# Nanobody mutations against a HIT domain-containing protein

The target, a HIT domain-containing protein: MSDILPINRLAETQTLIAFFHPKPAYPFHVLIVPKSDLDSVMAIDSAHTPFLSDCFTTIQKLVKQYNLESSGYRIIVNGGKNQDFPILHFHLVSDEKRKAQDS

The starting nanobody: EVQLVESGGRLVRTGGSLRLSCAASGLNLGRSKMSWFRQAPGKEREVVADILWAFGATWHADFVKGRFTISRDNAKNTVYLQMNSLKPEDTAVYYCARSALGNANAYDHWGQGTQVTVSS

Folding the sequences together gives this model.
């Protein structure tokens, strides 16, 4: 009924946005994208420490919110030939479908 | 030269449907958030929907949720707004706008607008 109008934004901080992948490759698939102009992992330098801190803090919150410790999860960032387009993005994925925990 | 050109606005009856298009030229949309705004006479301009071009992630304002859908076509460099179950209060000029990823709400390019009129 409402699946043509998804709201999939999970988090937003000063440095990043996080949202469910619109065409997921895993049963649980979140993208985390920096707000700054970072093309790849190799563009990260010391000026991006706030983004790196936000990224892993956000991952911890999502792991807790969706109980990914029980299902297992992977944090993936593709580089070089494995990167599909020149915008840095992290994947938080799990092989099990998860729903947000109430608590 | 960067251009955003909206089209598709017209008169429709309450309950009708309409598809707006926004063709972009002269701009690589890869690092873009594309947005639809609307402005009714005497009202402030308000954001209707957003899309992150590269990722396809979307957001829709609550007042259009379930009725409007933003989408894009990479090959045509075009953003769409599918408008269903139209109401008279949807009457407005609709604008397409672009902001750079990470520079949220700082829109650097705007289209000319397209008029949507919903009759009783």
């Amino acid at each position: 009924m409402s699946d043509i109008l998804p709201i999939n934004r999970l988090a937003e901080t000063q440095t990043l946005i996080a949202f469910f992948h619109p065409k997921p490759a895993y049963p649980f698939h979140v993208l985390i994208v920096p707000k700054s102009d970072l093309d790849s992992v190799m563009a990260i330098d010391s000026a991006h420490t706030p983004f790196l801190s936000d990224c892993f803090t956000t991952i911890q919150k999502l792991v807790k919110q969706y109980n990914l410790e029980s299902s297992g999860y992977r944090i993936i960032v593709n580089g070089g030939k494995n990167q599909d387009f020149p915008i840095l993005h992290f994947h938080l994925v799990s092989d099990e479908k998860r729903k947000a925990q109430d608590s | 030269e960067v251009q955003l050109v909206e089209s598709g606005g017209r008169l429709v009856r309450t309950g009708g449907s309409l598809r707006l298009s926004c063709a972009a030229s002269g701009l690589n949309l890869g690092r873009s958030k594309m947005s639809w705004f609307r402005q009714a006479p005497g009202k402030e301009r308000e954001v209707v929907a957003d899309i992150l071009w590269a990722f396809g992630a979307t957001w829709h304002a609550d007042f259009v949720k379930g009725r409007f859908t933003i989408s894009r076509d990479n090959a045509k460099n075009t953003v769409y707004l599918q408008m269903n179950s139209l109401k008279p209060e949807d009457t407005a000029v609709y604008y397409c706008a672009r902001s750079a990823l990470g520079n949220a709400n700082a829109y650097d390019h705007w289209g000319q607008g397209t008029q949507v009129t919903v009759s009783s």

The site combines hydrophobic target strand residues (I17, F19, L31, V33) with loops that carry F85, I87, H89 and an acidic pair, D37 and D39. The nanobody meets the hydrophobic surface with CDR2 and the acidic pair with CDR1.

All structures and binding effects here are computed, and none has been tested experimentally. Mutations are always in the nanobody, and each mutant is compared with the parent sequence, meaning the best design so far.

## G to L at position 56, L to D at position 101

With both mutations in place, predicted binding falls sharply, and no reliable bound structure emerges. In the parent, G56 in CDR2 grazes target P22, while L101 in CDR3 lightly touches target I17, V33, P34, K35 and I87. Those mostly nonpolar neighbors probably suit aspartate poorly, but this mutant alone cannot separate the two mutations.

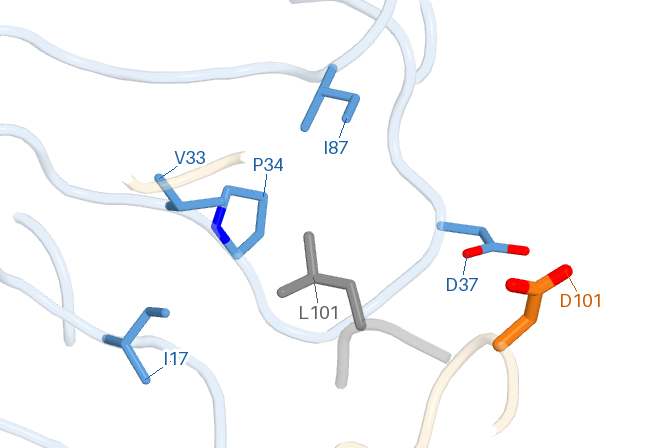
L to D at position 101, overlaid on the parent pose, with the old side chain gray, the new one orange and target I17, V33, P34, D37 and I87 blue. Only one of the repeated predictions is pictured each time, with dashes for its possible hydrogen bonds; the text counts only contacts that most of the models share.

## L to Q at position 52

Bottom line on this mutation: poorer predicted binding. L52 in CDR2 rests against target I17 and F19. The mutant's placement is uncertain, but a polar amide is likely a worse partner for those hydrophobic side chains.

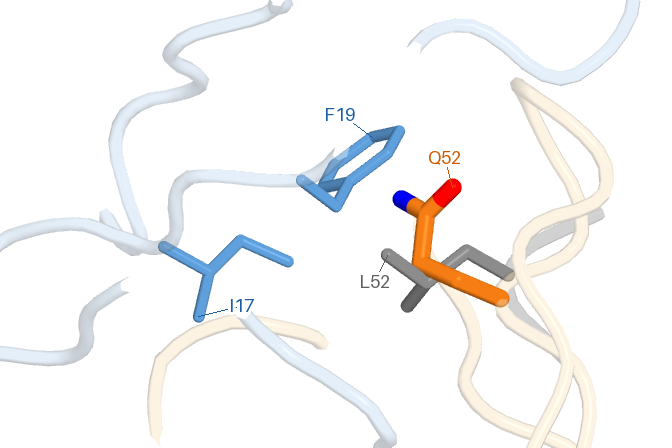
L to Q at position 52, with target I17 and F19.

## F to M at position 55

In silico, this mutant's affinity declines relative to the parent sequence. F55 in CDR2 nestles among target F19, L31, V33, F85, I87 and H89. Methionine gives no dependable pose, perhaps because a flexible chain, though hydrophobic, cannot fill the space as a flat ring does.

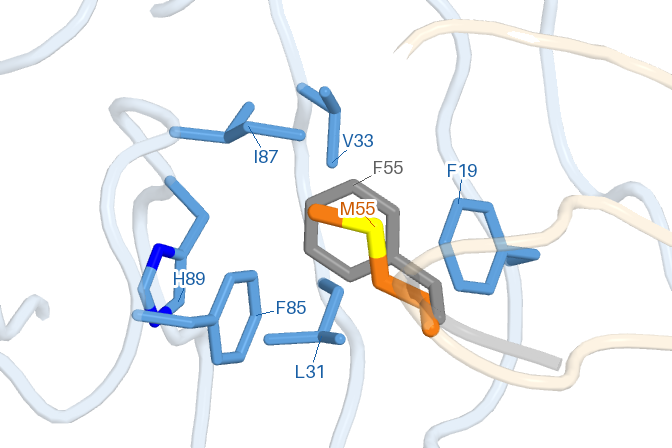
F to M at position 55, among target F19, L31, V33, F85, I87 and H89.

## R to G at position 31

With glycine here, modeled binding drops steeply. R31 in CDR1 forms salt bridges with target D37 and D39, lies against I87, and hydrogen-bonds to the target backbone at L38 and P86. Glycine has no side chain to do this work, which probably explains why the mutant cannot be placed reliably.

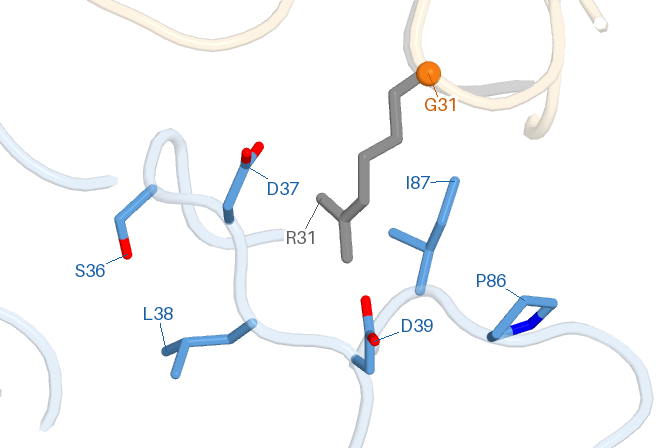
R to G at position 31, overlaid on the parent pose near target D37, L38, D39, P86 and I87.

## G to Y at position 56, A to G at position 57

The verdict on this pair: much poorer predicted binding, with no trustworthy pose. A large ring replaces the glycine near target P22, and nanobody A57 loses the methyl group that meets target F19. Crowding, lost contact or an altered CDR2 shape could each contribute.

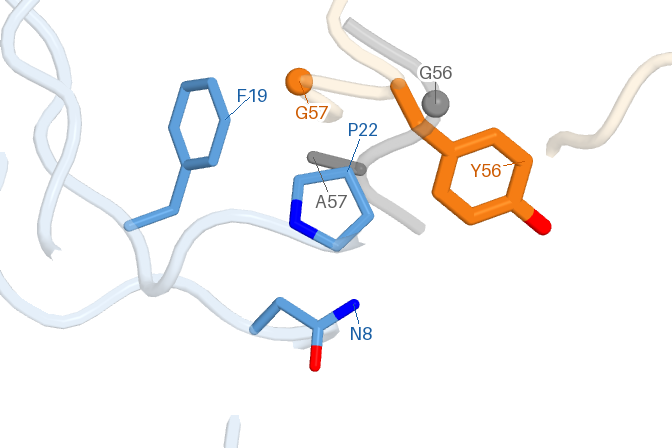
G to Y at position 56 and A to G at position 57, with target N8, F19 and P22.

## A to N at position 57

Computed affinity is on par with the parent sequence. Asparagine keeps alanine's contact with target F19, reaches P22 and hydrogen-bonds to the backbone of target F20. The pose shifts, and nanobody R31 gains a hydrogen bond to the backbone of target S36. The cost of stripping water from polar groups may cancel these gains, and the mutation is not kept.

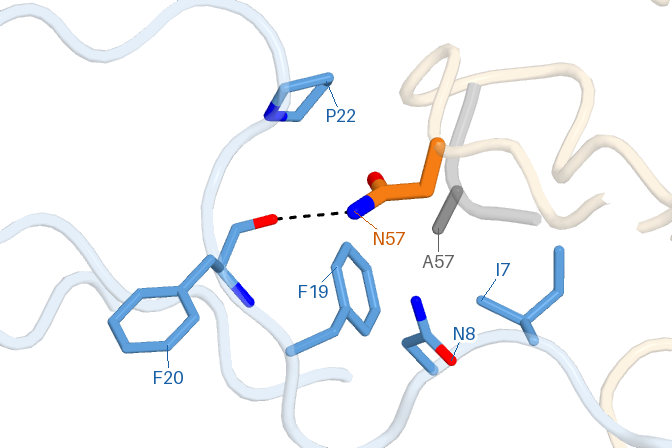
A to N at position 57, with target F19, F20 and P22.

## F to S at position 55

With serine in place, expected binding falls a long way. No clear pose results, but this small polar side chain would presumably leave the target's hydrophobic pocket around F19, L31 and F85 largely empty.

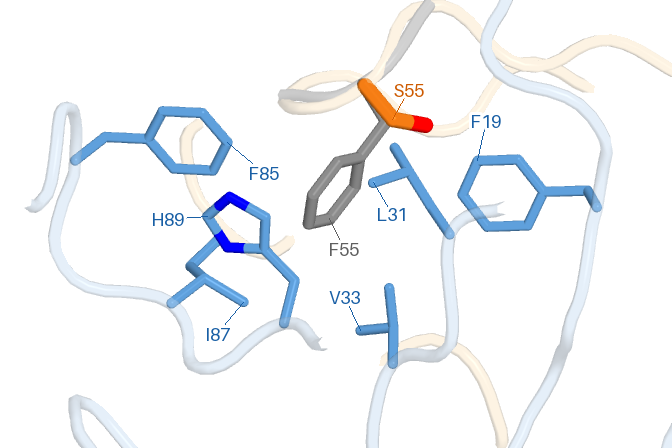
F to S at position 55, overlaid on the parent pose among target F19, L31, V33, F85, I87 and H89.

## G to L at position 56

Bottom line on this mutation alone: predicted binding is essentially unaffected. The nanobody shifts, yet leucine only brushes target P22, as glycine does, and the parent keeps G56. This points to aspartate at position 101 as the likely problem in the first mutant.

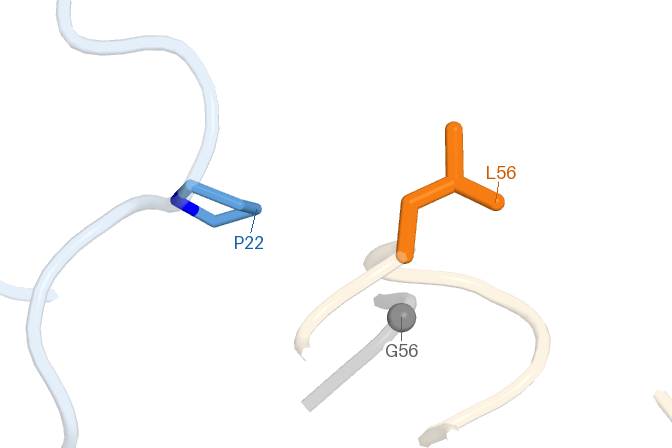
G to L at position 56, beside target P22.

## F to L at position 55

In silico, affinity ends up far below that of the parent sequence, and the binding mode is unresolved. Leucine is hydrophobic, but shorter than phenylalanine and not flat. Together with methionine and serine, it suggests that the pocket favors a ring alongside target F19, F85 and H89.

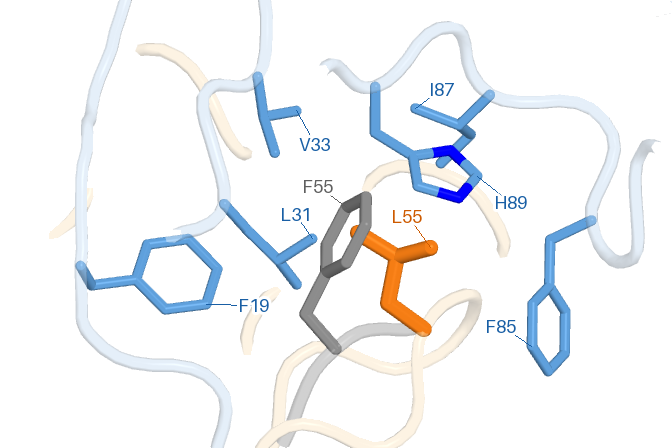
F to L at position 55, among target F19, L31, V33, F85, I87 and H89.

## L to K at position 52, F to Y at position 55

With these two in place, predicted binding falls heavily, and no convincing complex forms. Lysine would bring a charge to target I17 and F19, while tyrosine would add a hydroxyl to the mostly nonpolar pocket. Either could be costly, and neither is tested alone.

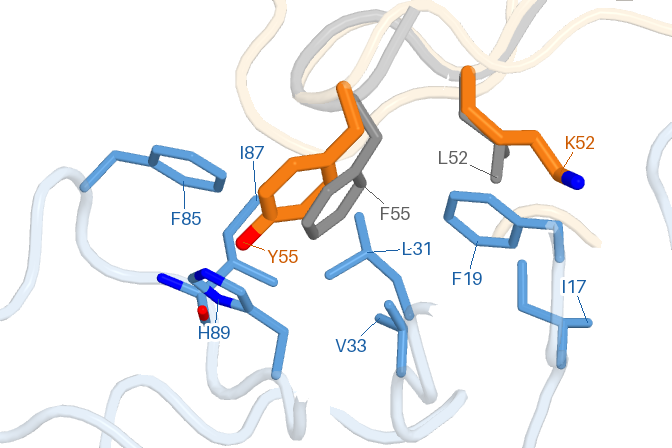
L to K at position 52 and F to Y at position 55, overlaid on the parent pose near target I17, F19, L31, F85 and H89.

## L to E at position 101

The result for glutamate: much poorer modeled binding, without a reliable pose. L101 makes only glancing contacts, so their loss hardly explains a drop this large. More plausibly, a carboxylate is unwelcome beside target I17, V33 and I87, with target D37 nearby. That also fits the earlier aspartate mutant.

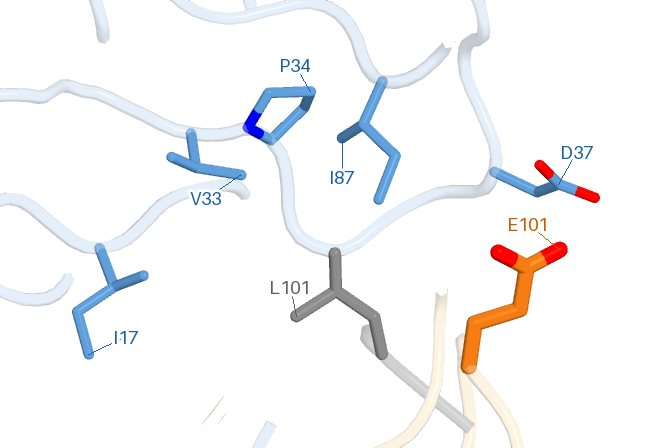
L to E at position 101, with target I17, V33, P34, D37 and I87.

## R to K at position 31, T to A at position 58

This mutant's computed affinity roughly matches the parent's, and neither mutation is carried forward. In a shifted pose, lysine retains the salt bridges to target D37 and D39 and the contact with I87, but loses arginine's hydrogen bonds to the target backbone. In CDR2, T58 skims target P6 and N8, whereas A58 makes a backbone-to-backbone hydrogen bond with target I7. Positive charge seems to be the main need at position 31, though the two mutations could offset each other.

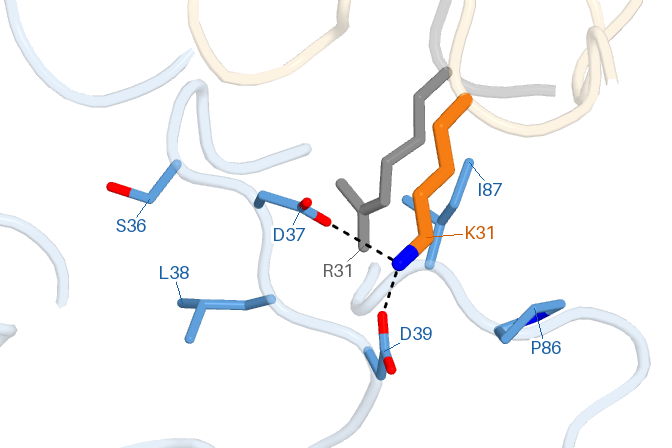
R to K at position 31, with target D37, L38, D39, P86 and I87.

## R to G at position 31, G to D at position 102

With this pair in place, predicted binding plunges and the pose becomes uncertain. Removing R31, the partner of target D37 and D39, is already very damaging alone. We therefore learn little about aspartate at CDR3 position 102, where glycine lightly touches target K35.

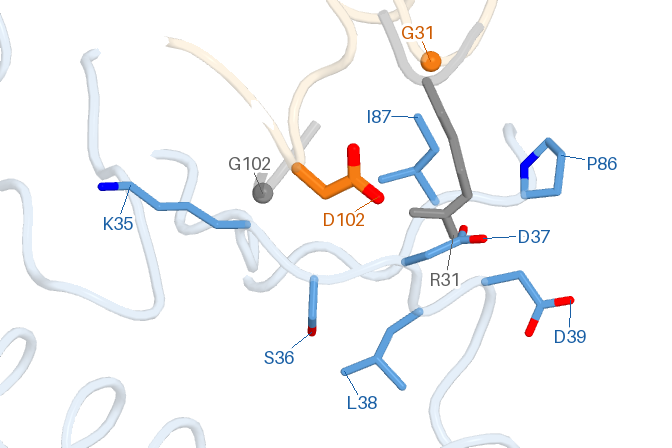
R to G at position 31 and G to D at position 102, with target K35, D37, D39, P86 and I87.

## G to I at position 56, A to L at position 57

Bottom line on these mutations: poorer predicted binding, with no well-defined pose. Both add bulk where the parent meets target P22 and F19. Since leucine at 56 and asparagine at 57 are each tolerated, the trouble may be side-chain shape or enlarging both neighbors at once.

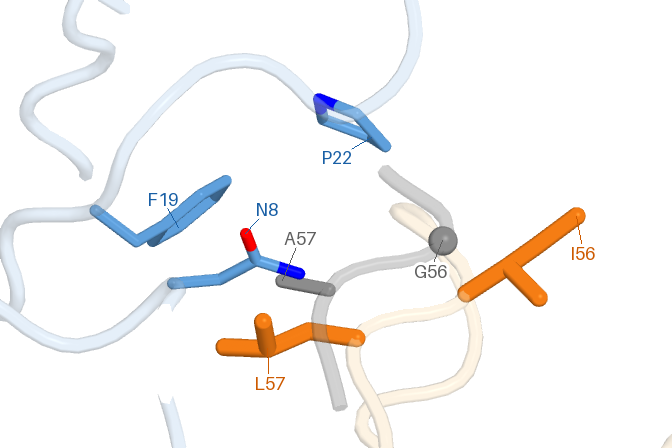
G to I at position 56 and A to L at position 57, with target N8, F19 and P22.

## K to I at position 33

In silico, affinity improves over the parent, which up to here is still the starting sequence. K33 in CDR1 has no consistent target contact, and isoleucine just reaches target R9 in a shifted pose. So faint a contact does not explain the gain, though removing a positive charge near that arginine may relieve repulsion. This mutant becomes the parent sequence.

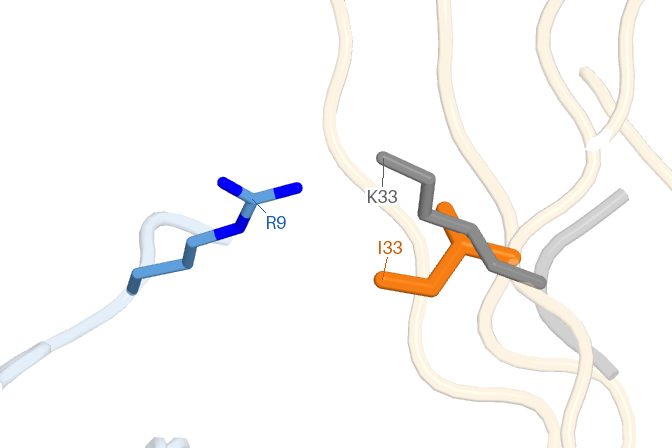
K to I at position 33, beside target R9.

## G to R at position 30, G to S at position 102

With both added to the I33 parent, predicted binding rises substantially, and both are kept. G30 in CDR1 only grazes target I87, whereas R30 forms a salt bridge with target D39 and a hydrogen bond to the backbone of target P86. S102 preserves the backbone-to-backbone hydrogen bond that G102 makes with target K35 in this parent. The pose also shifts, bringing nanobody W59 against target F19. The contacts suggest arginine contributes more, but neither mutation is isolated.

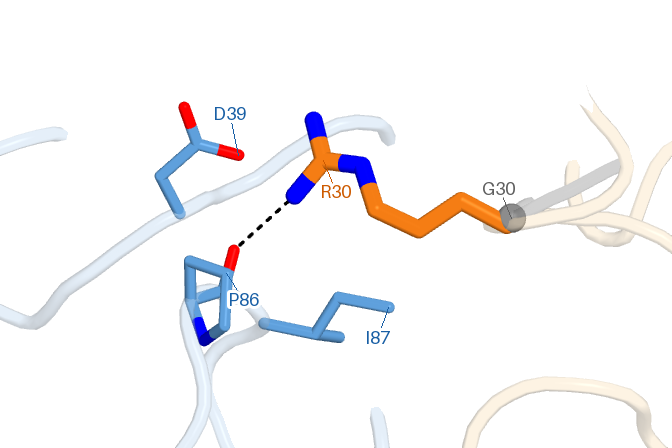
G to R at position 30, with target D39, P86 and I87.

## W to Y at position 59

Modeled affinity declines relative to the new parent, so tryptophan stays. W59 in CDR2 spans target R9, I17 and F19, while tyrosine settles against target P6 and I7 instead. As the nanobody shifts, its R31 gains a hydrogen bond to the backbone of target S36, but its D50 loses a salt bridge with target R9. The larger indole ring probably holds this side of the interface together better.

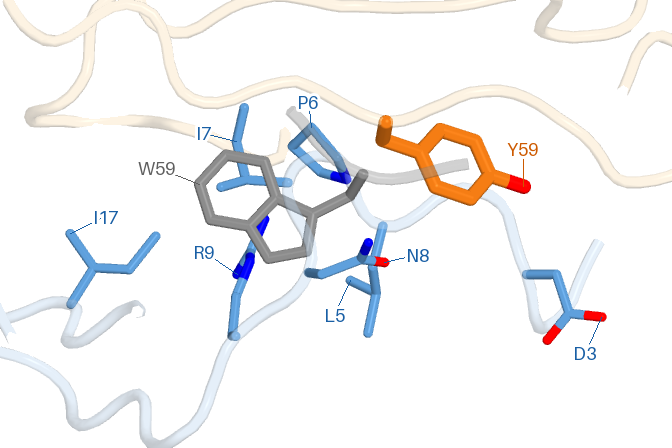
W to Y at position 59, with target P6, I7, R9 and I17.

## The resulting design and what this target wants

The best design carries G to R at position 30, K to I at position 33 and G to S at position 102. Its predicted binding is far better than the starting nanobody's, and its interface is modeled with confidence.

Its sequence: EVQLVESGGRLVRTGGSLRLSCAASGLNLRRSIMSWFRQAPGKEREVVADILWAFGATWHADFVKGRFTISRDNAKNTVYLQMNSLKPEDTAVYYCARSALSNANAYDHWGQGTQVTVSS

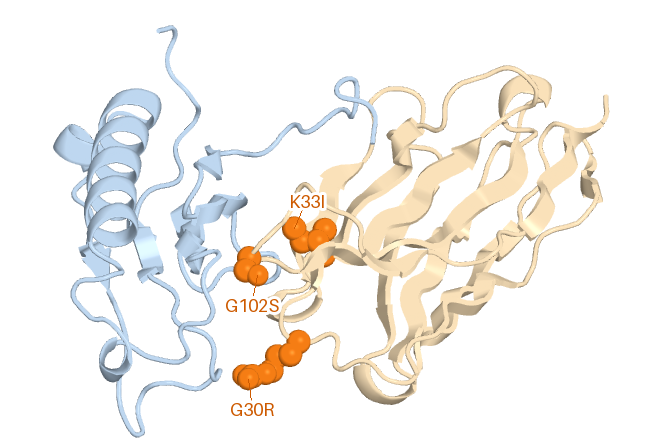
The whole final complex, with the target pale blue, the nanobody pale orange and side chains that differ from the start as orange spheres.

The predictions favor a hydrophobic CDR2 core, with phenylalanine at 55 in the pocket, leucine at 52 against target F19, and tryptophan at 59 across target R9, I17 and F19. They also favor positive charge facing target D37 and D39, supplied by arginines at 30 and 31, with lysine a possible substitute at 31. Near target R9, isoleucine at 33 does better than lysine, and nanobody D50 provides a salt bridge. Nanobody L101 and the backbone of S102 engage target K35.

Positions 56 and 57 tolerate some single mutations, but both paired changes there lower predicted binding. The models also argue against replacing the ring at 55, shrinking the one at 59, or putting a polar residue at 52, glycine at 31 or an acidic side chain at 101.